Antibody substitutions against a Lactococcus bacteriocin immunity protein

The target is a bacteriocin immunity protein from Lactococcus: MNKKEQRTQAIMIMTQLIDTMKSQENAPLLTLLTESSHQLAENKEAIQYVLPRVCNAIASEMLTDNTIVSDETTELYFKLKQLSSKSAYKVGNPGFL

The starting antibody Fv, numbered sequentially along each chain: VH: QVQLQESGPGLVKPSETLSLTCTVSGFSISSYNWHWVRQAPGKGLEWLGVIRSNRSTDYNTPFTSRLTISVDTSKNQFSLKLSSVTAADTAVYYCARSYKMYFPHWGQGTLVTVSS VL: EIVLTQSPDFQSVTPKEKVTITCRASQSLEGFLHWYQQKPDQSPKLLIKHANKLESGIPSRFSGSGSGTDFTLTINSLEAEDAATYYCQQGVQSPSTFGQGTKLEIK

Here is the predicted structure of the unmutated complex.
Amino acid sequence: MNKKEQRTQAIMIMTQLIDTMKSQENAPLLTLLTESSHQLAENKEAIQYVLPRVCNAIASEMLTDNTIVSDETTELYFKLKQLSSKSAYKVGNPGFL
Amino acid sequence: QVQLQESGPGLVKPSETLSLTCTVSGFSISSYNWHWVRQAPGKGLEWLGVIRSNRSTDYNTPFTSRLTISVDTSKNQFSLKLSSVTAADTAVYYCARSYKMYFPHWGQGTLVTVSS
Amino acid sequence: EIVLTQSPDFQSVTPKEKVTITCRASQSLEGFLHWYQQKPDQSPKLLIKHANKLESGIPSRFSGSGSGTDFTLTINSLEAEDAATYYCQQGVQSPSTFGQGTKLEIK
């Protein structure tokens, strides 16, 4: 999967995450998702930095037994995490440590 | 209180279709994701698949050609059909509800034996 | 597919002892690992969610720890009723998978 395809998939998944969260009261996380989606759409920041930051924020909410996270949100997070891991393993990807 | 109850025939002949129904009470079936898990005698737990609130499904790879999971919202039930069964499909079958992709609610299980 | 490997497969234990069961994942689960207890002829019962969160109604002698690929279920002072098979489970990646199980028996 090339970087353009990864960006498109990431934006799609983040848009879906935003939709699952609109009925919940976590404005900081919703703001991060919205801003990160825009950063990817405008090509302002590399996907290998955006995705880990977004994934870490979502995982923190899920693991604190927060009730704002649904099954749909959880599955979308795991898809986004899998996409982030693939980005990190690409040849020449500086985000992999 | 959420309760899940499996029902269906306990004996199925080889090559026929295994058909089970899970009746849900306490929750609307449209609000959650519903799973089938089985356990062969003396063996571990094997996840079969899920039907989601939006009616999309996902099946474990060995079962993609034989397994169908469906919902009947008017009866608050979801169902499993497993075609072309063999003795290897003999197991206790559980229905379960997920939350954050773990399973806080399980049915009591029903044994299905595949035998001539 | 994420493989979960439990250790030991079987353990014979004396009441009041501390029991430790491990689960190792073939790739990182972060904290998204869950533990179940299954007694003979019963359905699985959720014990621990998200590695270390005790499910409501579960006795405090049960605890969980770990993150990443290595997880531990601990029974701090074993009771006779804890004789059962224990499973770890992940839902991070489809298909959801379970460990092979750890059977505890009372001496």

All structures and changes in binding described here come from a model's predictions, not from laboratory measurements.

What does light F32V/V92M do to the starting design? It is predicted to destabilize the complex greatly. Light F32 originally rests against target A59, M62, L63, Y77 and F78, and light V92 against target F78. The mutant cannot be placed reliably; shrinking a side chain on this hydrophobic patch may contribute, but either substitution could be responsible.

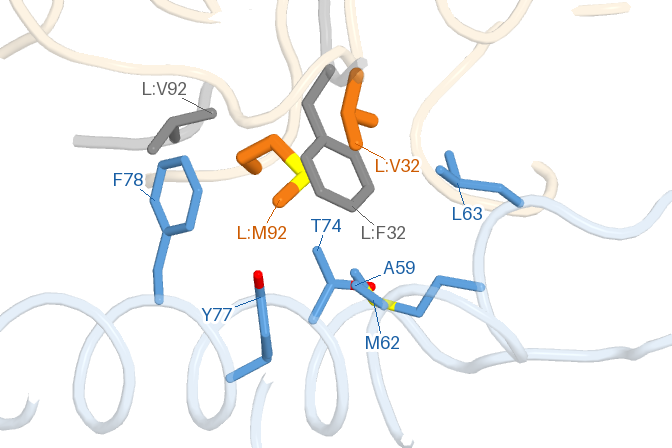
Light F32V/V92M, with old side chains gray, new ones orange, and target A59, M62, L63, T74, Y77 and F78 blue. The close-ups each come from a single predicted structure, whose polar contacts are dashed; a bond that most other predictions lack is treated as absent in the text.

How does heavy Y99R with light F32M fare? By the model, it is much less likely to bind. Heavy Y99 only grazes the target around N66 and T67, while light F32 packs broadly. Flexible methionine may replace the ring poorly, though no dependable pose emerges to show it.

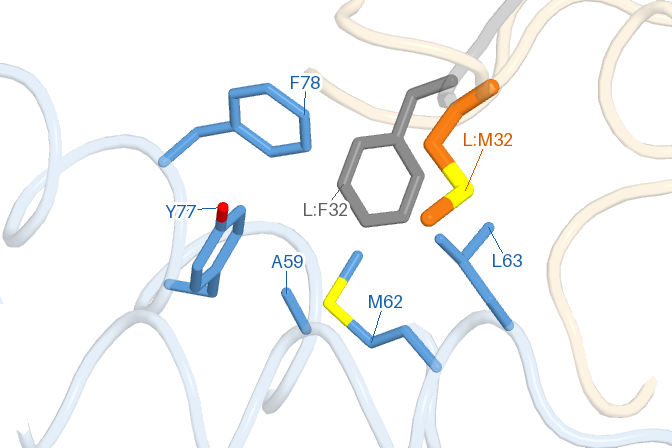
Light F32M with target A59, M62, L63, Y77 and F78.

What follows from light E30D/V92I? It is expected to hurt badly. Light E30 hydrogen-bonds to target Y77 and forms a salt bridge with target K81. Shorter aspartate might not reach them, or isoleucine might crowd target F78, but the mutant's placement is uncertain.

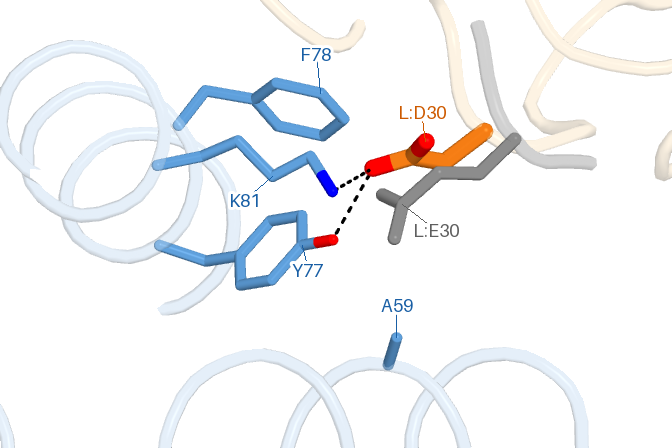
Light E30D with target A59, Y77, F78 and K81.

What if heavy Y99R accompanies light V92I? Binding is predicted to be severely impaired, again without a trustworthy pose. Every mutant so far that enlarges light V92 has fared poorly, which suggests limited room beside target F78, although none isolates that change.

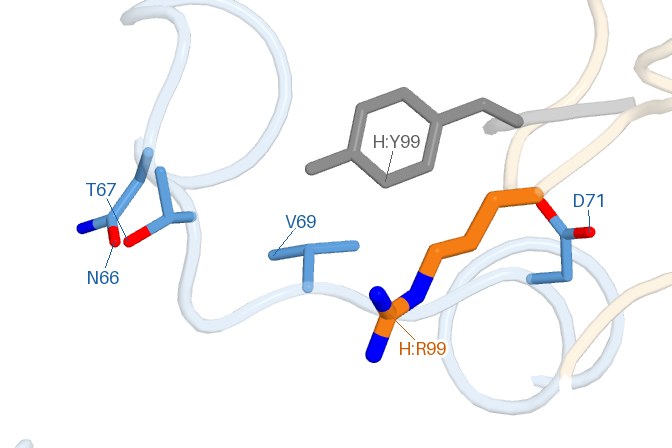
Heavy Y99R laid onto the earlier design's pose, with target N66, T67, V69 and D71.

And heavy Y99R/M101V? This pair is predicted to be harmless but no help, so the starting design remains the parent sequence. In a shifted pose, heavy R99 hydrogen-bonds to the backbone of target D65 and V69, while heavy V101 gives up methionine's packing on target T74 and E75. Heavy S98 and K100 lose their bonds to target D71, perhaps offsetting the gains.

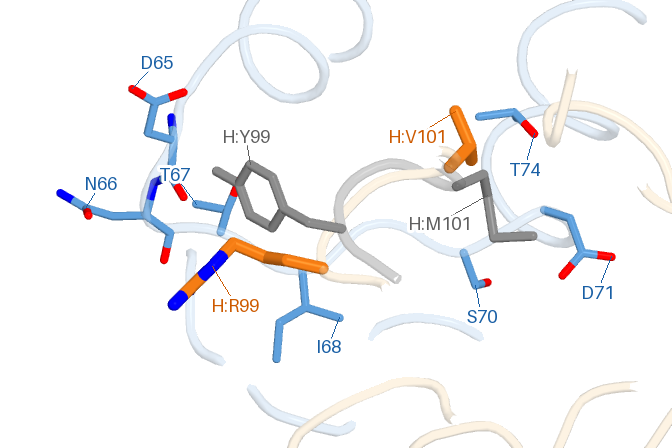
Heavy Y99R/M101V, the old binder laid onto the new pose, with target D65, T67, I68, D71 and T74.

What comes of heavy M101L with light G31F? It is predicted to stabilize the complex and becomes the parent sequence. Heavy L101 keeps the packing on target T74 and E75, adding packing and a backbone hydrogen bond to target D71. Light F31 covers target A59, L63 and Y77, where glycine only brushed L63. Burying more nonpolar surface plausibly outweighs the lost salt bridge between heavy R52 and target E75.

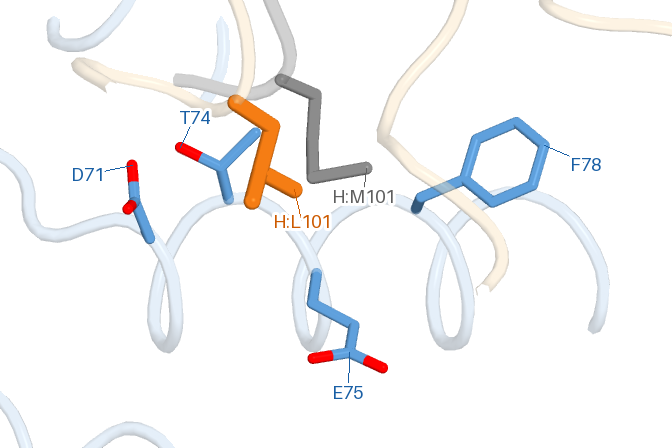
Heavy M101L with target D71, T74, E75 and F78.

How does this parent sequence respond to heavy L101N with light F31K? The change is predicted to be harmful. Heavy N101 adds hydrogen bonds to target D71 and T74 but stops packing on T74 and E75, and light K31 scarcely reaches target L63. Polar contacts apparently fail to repay the lost packing.

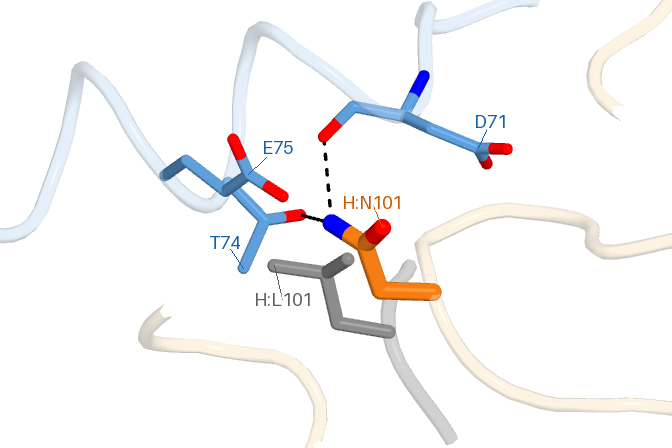
Heavy L101N with target D71, T74 and E75.

What is the effect of heavy R55G with light F31M? Predicted binding is about the same, and the parent sequence stays. Heavy position 55 has no lasting contact either way. Light M31 retains only target L63 of the ring's partners, but the pose moves and heavy R52 regains its salt bridge to target E75, possibly compensating.

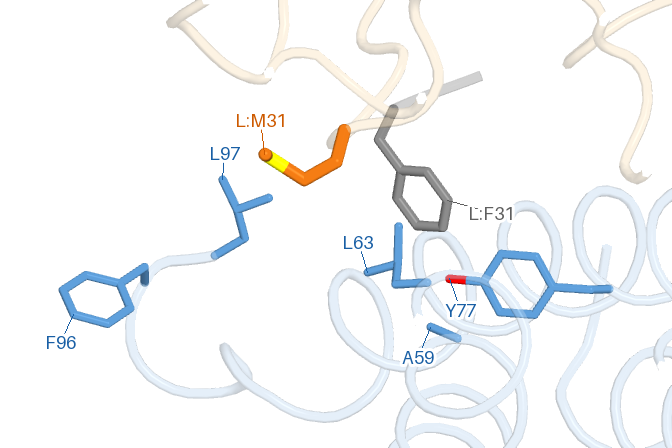
Light F31M with target A59, L63, Y77, F96 and L97.

Where does heavy K100H with light F31R lead? The model finds binding far less likely and settles on no reliable pose. Heavy K100 hydrogen-bonds to the backbone of target M62 and T64, which histidine may be too short to reach. Light R31 also brings charge to a largely nonpolar patch.

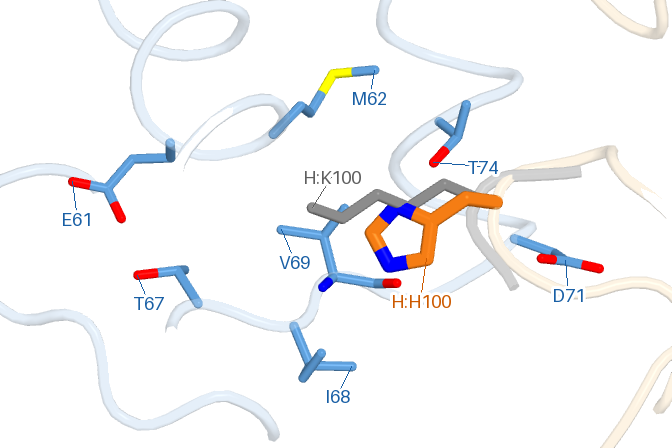
Heavy K100H with target E61, M62, T67, V69 and D71.

What about heavy L101D with light E30L? It is predicted to be very harmful. Light L30 lacks glutamate's hydrogen bond to target Y77. The binder shifts, heavy D101 leaves target D71, T74 and E75 for F78, and heavy N33, S98 and K100 lose their bonds to target D71. Repulsion between aspartate and this acidic stretch is a plausible cause.

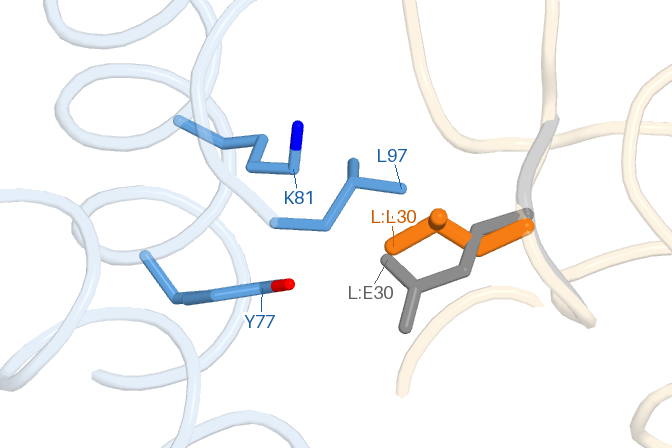
Light E30L, the old binder laid onto the new pose, with target Y77, K81 and L97.

How does light E30Y/F32Y compare? Strong destabilization is predicted, with no clear placement. In the parent sequence, light E30 meets target Y77 and K81, and light F32 lies against target M62, T74, Y77 and F78. Losing the acid or burying a hydroxyl could each be costly.

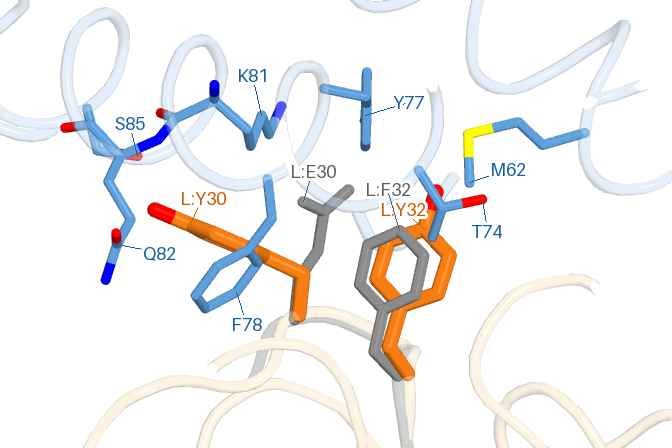
Light E30Y/F32Y laid onto the earlier design's pose, with target M62, Y77, F78 and K81.

What happens with light F31G/N52Y? It is expected to hurt. Restoring glycine removes the packing on target A59, L63 and Y77, and the pose shifts. Light position 52 has no persistent contact before or after, so the missing ring is the likelier cause.

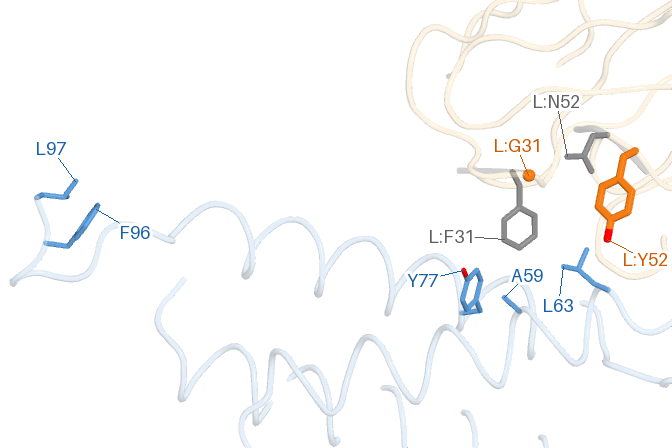
Light F31G/N52Y with target A59, L63, Y77, F96 and L97.

What does light E30M/N52M bring? It is predicted to impair binding. Light M30 still touches target K81 but loses the hydrogen bond to target Y77, while light M52 makes no stable contact. This suggests that glutamate's charged tip matters.

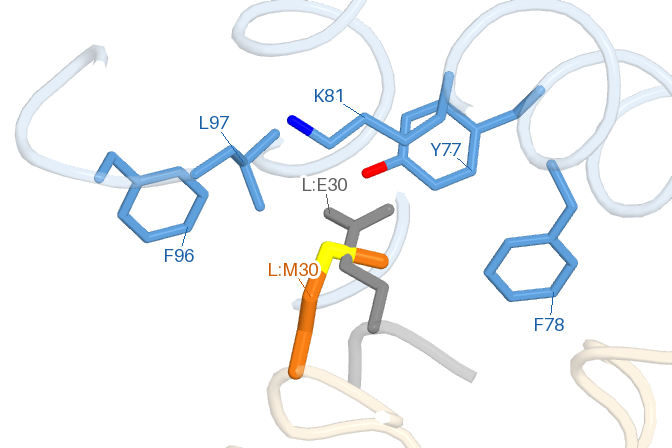
Light E30M with target Y77, F78 and K81.

How does heavy L101G with light N52S turn out? Little change in binding is predicted, and neither substitution is kept. Glycine gives up leucine's packing, and light S52 stays out of steady contact. The binder repositions, with heavy N33 gaining a hydrogen bond to target E75 as heavy S98 and K100 lose theirs to target D71. The contacts do not readily explain this tolerance.

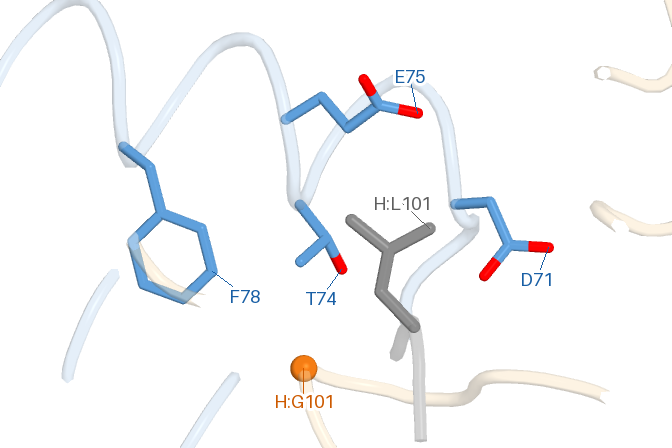
Heavy L101G with target D71, T74, E75 and F78.

What results from heavy R55G with light F32I? It is predicted to improve binding and becomes the parent sequence. Light I32 keeps target M62, Y77 and F78 but lets go of T74, while heavy G55, like the arginine, makes no lasting contact. These contacts do not account for the gain, and neither substitution is tested alone.

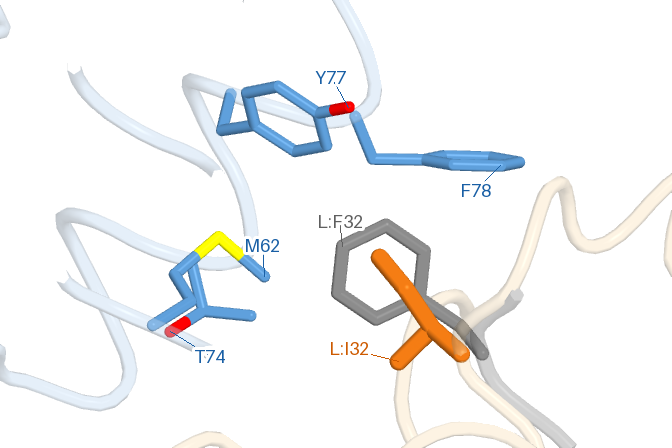
Light F32I with target M62, T74, Y77 and F78.

What do heavy Y99Q and light K53W do together? They are expected to hurt greatly. Light W53 keeps lysine's contact with target L63, adds T64 and hydrogen-bonds to target D65. However, heavy Q99 loses tyrosine's bond to the target T67 backbone, and light H50 comes off target M62. The new contacts may come at the expense of the surrounding fit.

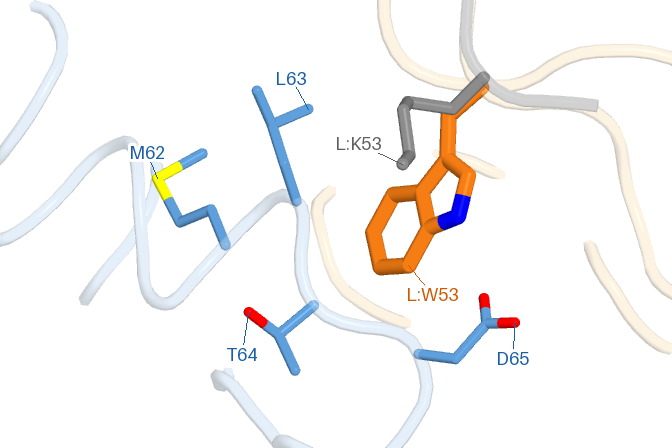
Light K53W with target M62, L63, T64 and D65.

How does heavy N33H/L101K perform? By the model, it is far less likely to bind, and its pose is unresolved. Heavy N33 hydrogen-bonds to target D71 and E72, and heavy L101 packs alongside. Histidine may disrupt those bonds, or lysine may fit poorly despite the nearby acids.

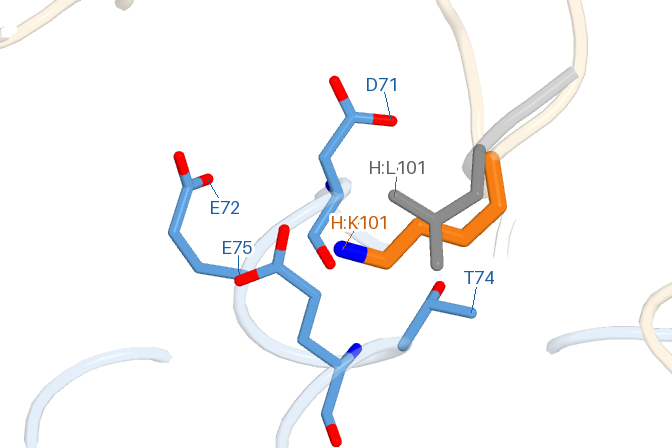
Heavy L101K laid onto the earlier design's pose, with target D71, E72, T74 and E75.

The best design carries heavy R55G/M101L and light G31F/F32I. It is predicted to be far more likely to bind than the start, with moderate confidence in its modelled interface: VH: QVQLQESGPGLVKPSETLSLTCTVSGFSISSYNWHWVRQAPGKGLEWLGVIRSNGSTDYNTPFTSRLTISVDTSKNQFSLKLSSVTAADTAVYYCARSYKLYFPHWGQGTLVTVSS VL: EIVLTQSPDFQSVTPKEKVTITCRASQSLEFILHWYQQKPDQSPKLLIKHANKLESGIPSRFSGSGSGTDFTLTINSLEAEDAATYYCQQGVQSPSTFGQGTKLEIK

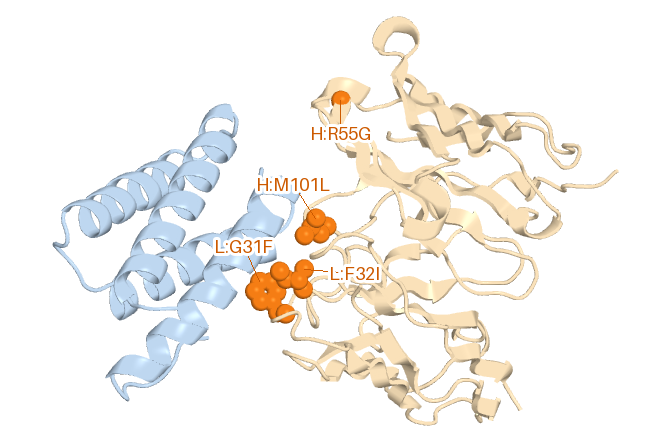
The final complex, target pale blue and binder pale orange, with side chains that differ from the start as orange spheres.

The predictions favor hydrophobic cover over target A59, M62, L63, Y77 and F78, supplied by light F31, I32 and V92 and flanked by light H50 and K53. They favor glutamate at light 30 near target K81, and the best design also pairs light K49 with target D65. Heavy N33 and S98 offer small polar groups to target D71, while heavy Y99 and the long K100 hydrogen-bond to the target backbone between E61 and T67. Leucine suits heavy 101, though smaller nonpolar residues appear tolerated.

Because the substitutions come in pairs, individual preferences remain inferences. The predictions argue against charge at heavy 101 or light 31, glycine at light 31, replacing light E30 and enlarging light V92. Hydrophobicity alone is no guarantee at light 32, where valine, methionine and tyrosine each appear only in strongly disfavored mutants.